Designing a minibinder against an acyl carrier protein

The target is an acyl carrier protein from unclassified Bacillota.

Target sequence: MKSVIRRSVMIERIRLVFSEATHINEDRLTMESRIKEDLLLDSLTTLELILDLEGEFDIQIHTRELEKLKTFGDVVAIIESKTA

Starting binder: SNEEIKAKIDSIEEKVEANPNMSDDEKEEMIDSLDTLKRILERADEGDFDERDQELWDEAVDSIFEIKRRASQ

The predicted pose of the binder on its target:
Amino acid sequence: MKSVIRRSVMIERIRLVFSEATHINEDRLTMESRIKEDLLLDSLTTLELILDLEGEFDIQIHTRELEKLKTFGDVVAIIESKTA
Amino acid sequence: SNEEIKAKIDSIEEKVEANPNMSDDEKEEMIDSLDTLKRILERADEGDFDERDQELWDEAVDSIFEIKRRASQ
């Protein structure tokens, strides 16, 4: 059973965790927002974000997956794949 | 600022220690690398930052992410 409401709630949880770890306003976090070019995250902030996401969703994100994370939408997709 | 970066490293260390998906050895290795970053920042505060410190910084960051690669195996 899949719910559009559950996905929307999950995306909002991701946006909140992302915003808290990075100090970036939630309204800047669109599915197209580019992590390096638009949001300008450094390596330590990226690490903290990953650890926060792993804890929030009880998942593990591997380094090879980290390399594929170009946008906020990519972060959502990775978490969706690991919580389905 | 360096003080903000040190606070971030401290926060990361606490999150590493609490991570149920890392072994004690992996936690120790990652915390050692994070501590190296803090020592480099302390040297920078004292005006002692040099090319060797930059190399050590890059190596410590690489080590942290390599540990994340191995932790899934």

All structures and binding effects here are computed rather than measured, so they could be mistaken.

The first variant, V61->I/F65->W, is expected to strengthen the complex greatly. Both positions lie in binder helix 3. V61 only grazes target S43, whereas the longer isoleucine packs against target L44. Tryptophan keeps the phenylalanine's contact with target L47, gives up L66 and T63, and adds T46 and a hydrogen bond to S43. Binder L37 also reaches L44, while binder I64 leaves L47. Better cover of the target's hydrophobic leucines plausibly helps, though neither change can take the credit alone. Both carry forward as the best design so far.

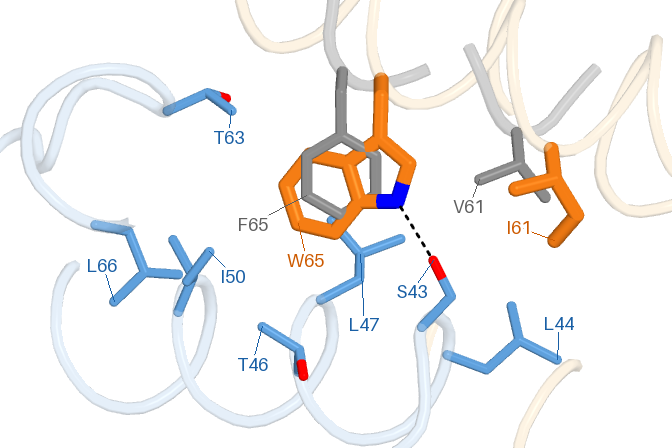
V61->I/F65->W beside target S43, L44, T46 and L47, with old side chains gray, new ones orange and target residues blue. Dashes in these pictures mark polar contacts in a single prediction; the text goes by what most predictions agree on, which may be fewer bonds.

My read on K15->R/L34->F is a probable loss in predicted affinity. In binder helix 1, K15 forms salt bridges with target E48 and D52 and lies against L51. Arginine keeps D52 and L51 but loses E48. F34, in helix 2, reaches target L47, while binder L37 loses L44. Either lost contact could matter, and the pair is dropped.

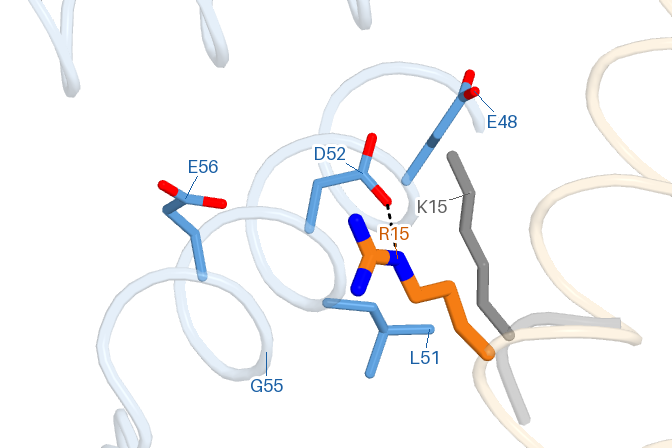
K15->R near target E48, L51 and D52.

The predicted effect of S72->E/Q73->H is that binding gets neither stronger nor weaker. At the end of binder helix 3, glutamate stays against target H62 and hydrogen bonds to T63, while H73 only skims the target. Binder N21 and A71 lose their contacts with target Q60, perhaps offsetting the gain. Neither change is kept.

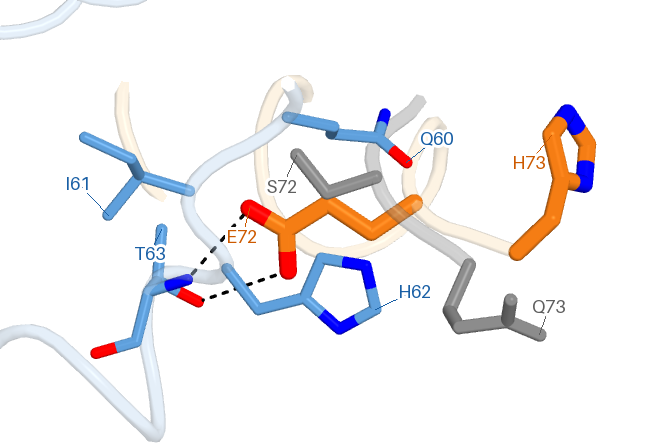
S72->E/Q73->H beside target Q60, H62 and T63.

As for I5->V/L37->R, the binder is predicted to bind much worse, and no reliable complex emerges. I5, in helix 1, hardly meets target L44, but L37 packs against it. Putting a charge beside that leucine is the more plausible cause, although the shorter valine may contribute. The variant is set aside.

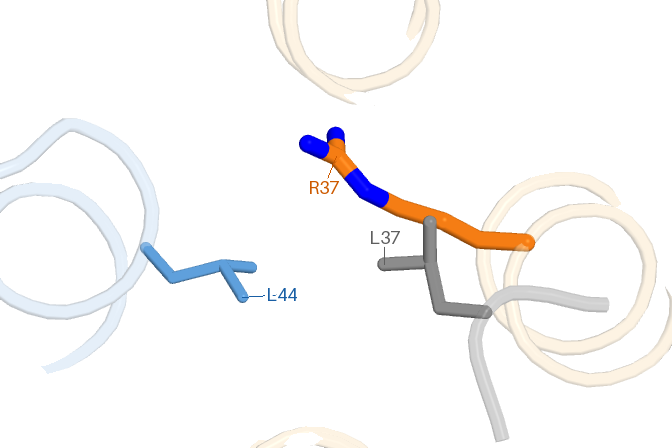
L37->R next to target L44.

I9->W/A71->P is predicted to be strongly unfavorable, leaving the binder without a dependable position on the target. Binder I9 packs against target L44, where tryptophan may be too bulky. Binder A71 makes a backbone hydrogen bond with target Q60, and proline, lacking an amide hydrogen, could distort the end of helix 3. Both are discarded.

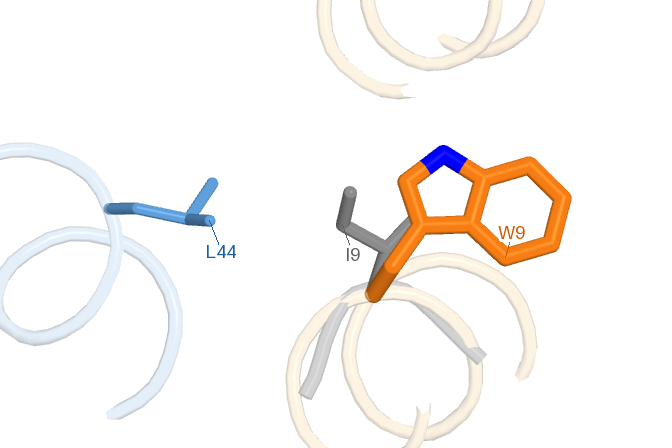
I9->W next to target L44.

R69->Q/S72->N is expected to leave the complex about as stable as before. In binder helix 3, glutamine rests on target T63, which arginine only brushes. Asparagine keeps the serine's contacts with target H62 and adds a hydrogen bond to the backbone of target I61, but binder A71 loses its bond to Q60. This looks like an even trade and is not adopted.

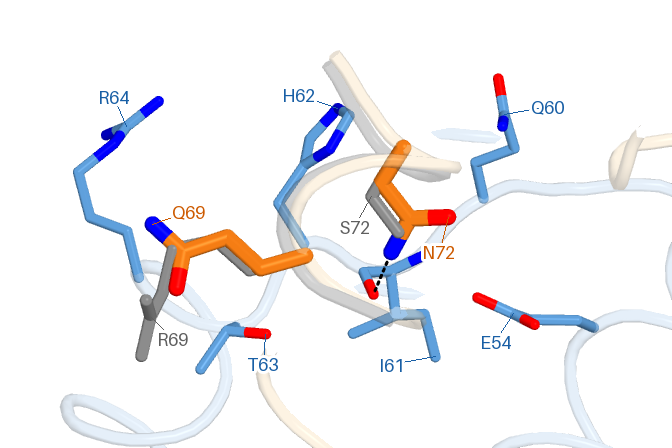
R69->Q/S72->N near target I61, H62 and T63.

For W57->F/S72->M, my read is that the computed affinity falls. Binder W57, in helix 3, has only a marginal contact with target L44, and phenylalanine has no lasting one. Methionine spreads over target Q60, I61 and H62 but gives up the backbone hydrogen bond to H62. Packing may be a poor substitute for that bond, or W57 may support the binder's fold. Both original residues stay.

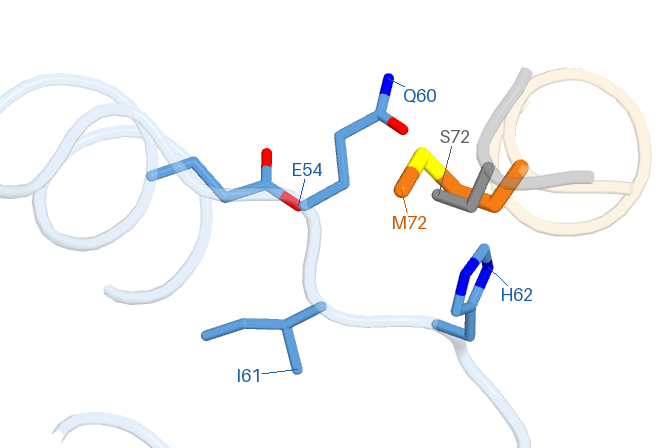
S72->M along target Q60, I61 and H62.

With W65->V/A71->L, the predicted effect is far weaker binding, and the modelled placement becomes uncertain. Valine is too short to replace the binder tryptophan's cover of target T46 and L47, and its side chain cannot hydrogen bond to S43. That seems the main cost, though leucine could also crowd target Q60. Neither carries forward.

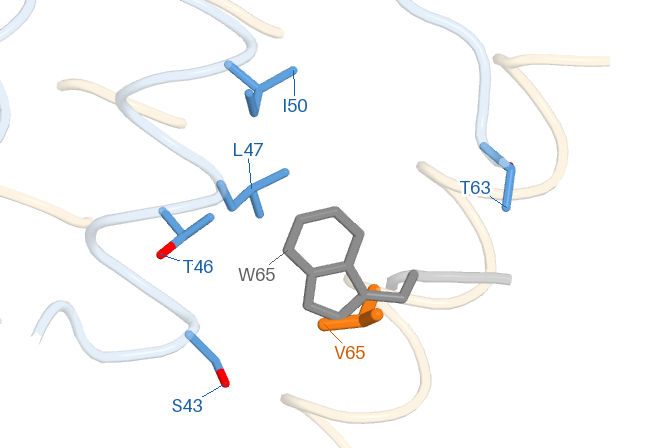
W65->V facing target S43, T46 and L47.

As for K15->R/L37->M, the modelled binder ends up binding worse. Methionine preserves the contact with target L44, while arginine again keeps D52 and loses E48. New packing by binder K8 on E48 and binder I64 on L47 does not compensate. This strengthens the inference that lysine suits position 15 because it reaches both acids. The pair is dropped.

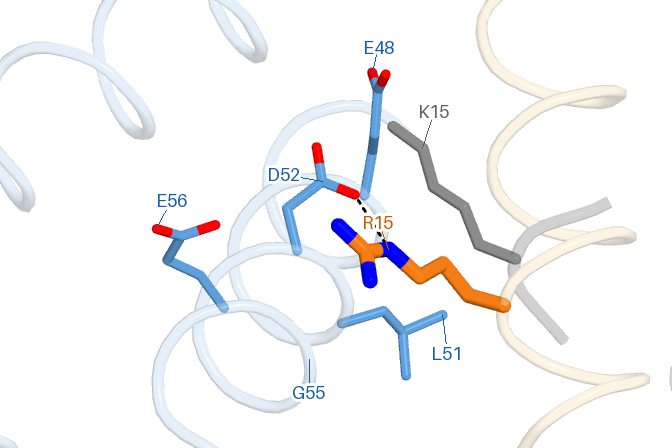
K15->R beside target E48, L51 and D52.

K8->L/R69->Y comes out as favorable in the prediction. In binder helix 1, leucine gives up the lysine's hydrogen bond to target T45 but packs against both L44 and E48. In helix 3, tyrosine lies on target T63 and L66 and makes a backbone hydrogen bond with T63. Binder S72 and Q73 also gain backbone hydrogen bonds with T63. The added nonpolar cover and a better anchored helix end may both contribute. This becomes the best design so far, retaining I61 and W65.

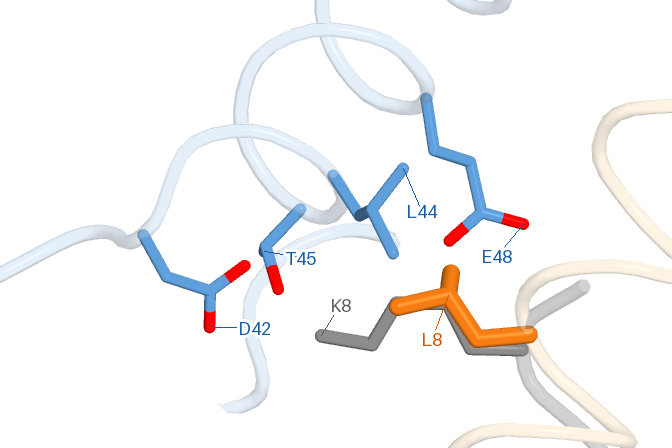
K8->L near target L44, T45 and E48.

L8->Q/N21->R is expected to leave the strength of the complex essentially unchanged. Glutamine trades packing on target L44 for hydrogen bonds to T45 and E48. In the binder loop after helix 1, arginine keeps target Q60 and adds packing on E54, a salt bridge with D58 and a hydrogen bond to the I59 backbone. Meanwhile binder I12 loses target L47, K15 loses L51 and Q73 loses T63. The gains and losses appear to cancel, so L8 and N21 stay.

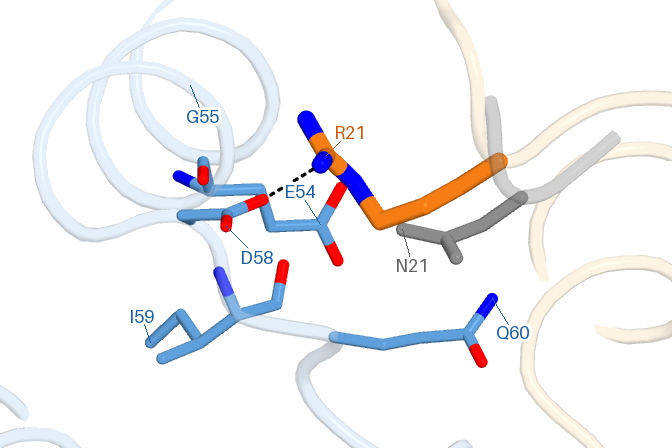
N21->R near target E54, D58, I59 and Q60.

I read K15->R/L34->Q as a large loss in predicted affinity, with no trustworthy complex to inspect. Arginine again replaces the lysine that bridges target E48 and D52. Binder L34 scarcely reaches target L44, so any further harm from glutamine may come from putting a polar group among the binder's own helices. Both are discarded.

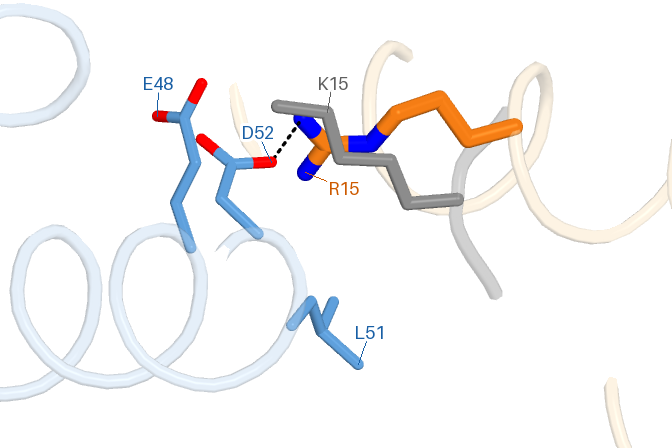
K15->R facing target E48, L51 and D52.

E13->I/E46->A is expected to make binding neither stronger nor weaker. These positions, in binder helices 1 and 2, have no persistent target contact before or after, which fits the result. Binder Q73 loses its bond to target T63 at no evident cost. The changes are not kept.

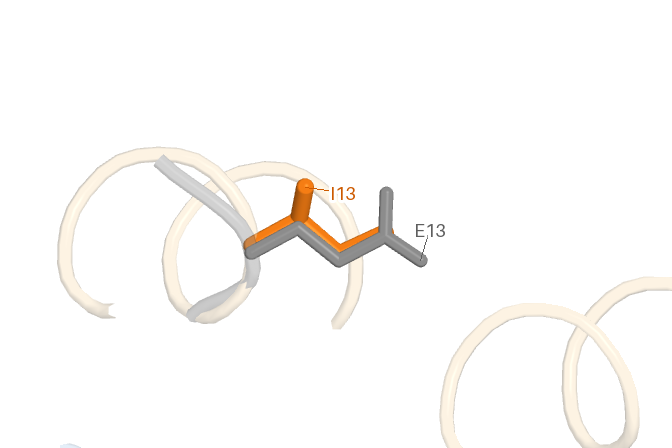
E13->I, with no target residue near enough to draw.

With N21->Q/Y69->P, the binder is predicted to end up binding much worse. Glutamine adds contacts at target I59 and Q60. Proline still bonds with target T63 through the backbone and touches H62, but loses L66, and binder S72 and Q73 lose their bonds to T63. A proline within helix 3 probably disturbs the turn that follows it. The variant is set aside.

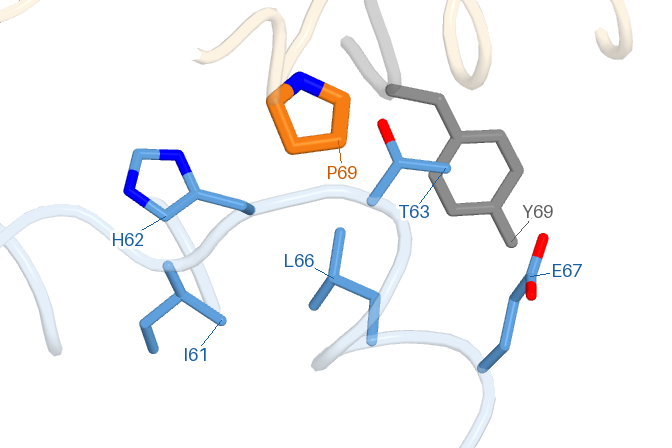
Y69->P near target H62, T63 and L66.

For K15->R/K68->S, the computed verdict is strongly unfavorable, and no convincing bound arrangement is found. Binder K68, in helix 3, lays its carbon chain on target L47 and pairs its charge with E54. Serine can do neither. Disturbing both lysines probably weakens the hold on the target's acidic side, though their shares cannot be separated. Both lysines stay.

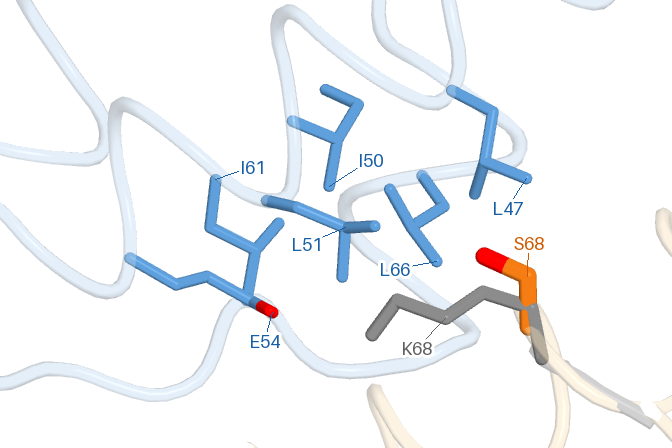
K68->S near target L47 and E54, with the variant overlaid on the earlier design's pose.

L8->K/K15->G is expected to weaken the complex. The restored K8 contacts target L44 and T45 and forms a salt bridge with D42. Glycine, however, loses both salt bridges to target E48 and D52, barely reaches L51, and may loosen helix 1. That is the likelier cost, although reverting L8 could add to it. Neither is kept.

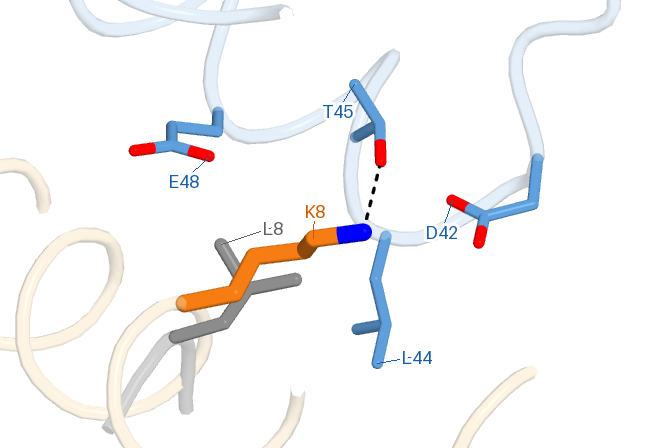
L8->K near target D42, L44 and T45.

My read on Y69->F/A71->P is that the modelled affinity drops sharply. Phenylalanine keeps target T63 and L66 and adds I50 and H62. Proline loses the backbone bond to target Q60, binder S72 loses its packing on H62 and its bond to T63, and binder K68 leaves L47. This change to proline also appears in an earlier large loss, making it the stronger suspect, so phenylalanine's own effect remains open. The pair is dropped.

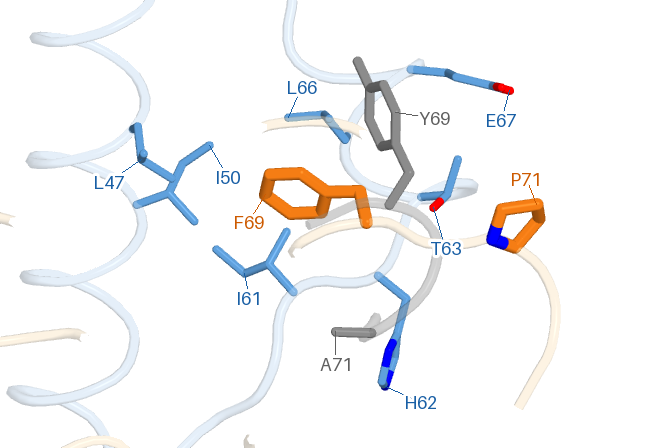
Y69->F/A71->P near target I50, H62, T63 and L66.

The predicted effect of N21->D/S72->A is much weaker binding. Aspartate largely withdraws from target Q60 and may be repelled by nearby E54 and D58. Alanine keeps target H62, but the backbone bonds from binder positions 72 and 73 to T63 disappear. These modest contact changes do not fully explain so large a drop. Both changes are discarded.

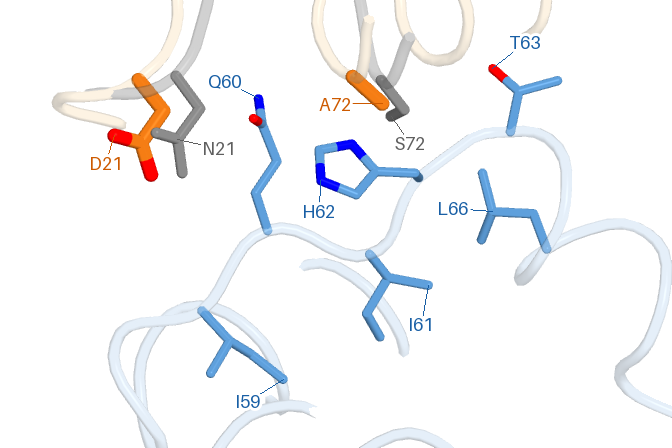
N21->D/S72->A along target I59, Q60, H62 and T63.

The best design overall carries K8->L/V61->I/F65->W/R69->Y. It is predicted to bind far better than the starting binder, and its interface is modelled with confidence.

Final binder: SNEEIKALIDSIEEKVEANPNMSDDEKEEMIDSLDTLKRILERADEGDFDERDQELWDEAIDSIWEIKYRASQ

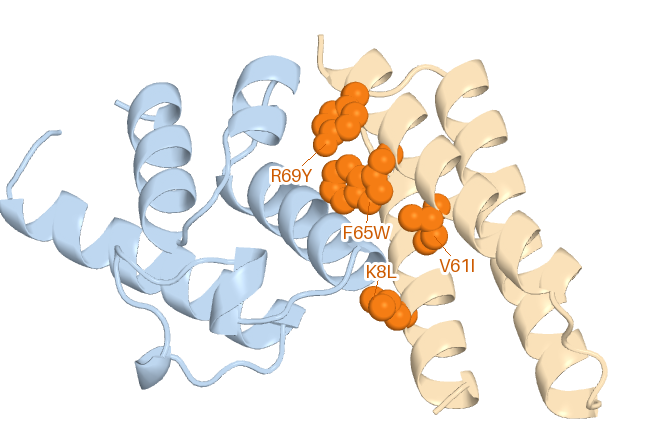
The final complex, with the target pale blue, the binder pale orange and the side chains that differ from the start as orange spheres.

The predictions favor a hydrophobic center with positive charges alongside it. Target L44 is covered by aliphatic side chains at binder positions 8, 9, 12, 37 and 61, although position 8 can accept glutamine when paired with R21. Large aromatics are favored in helix 3, with W65 over target S43, T46 and L47, and Y69 over T63 and L66. The target's acids are best met by lysines, K15 for E48 and D52 and K68 for E54, while binder S11 hydrogen bonds to E48. Along target Q60 to T63, the predictions favor a neutral polar N21 and an intact helix end, with A71 and S72 making backbone hydrogen bonds. Glutamate or asparagine at 72 also appears tolerable.

Because every change comes in a pair, the warnings are inferences. The predictions argue against arginine or glycine at binder position 15, proline at 69 or 71, small residues at 65 or 68, tryptophan at 9, arginine at 37 and aspartate at 21.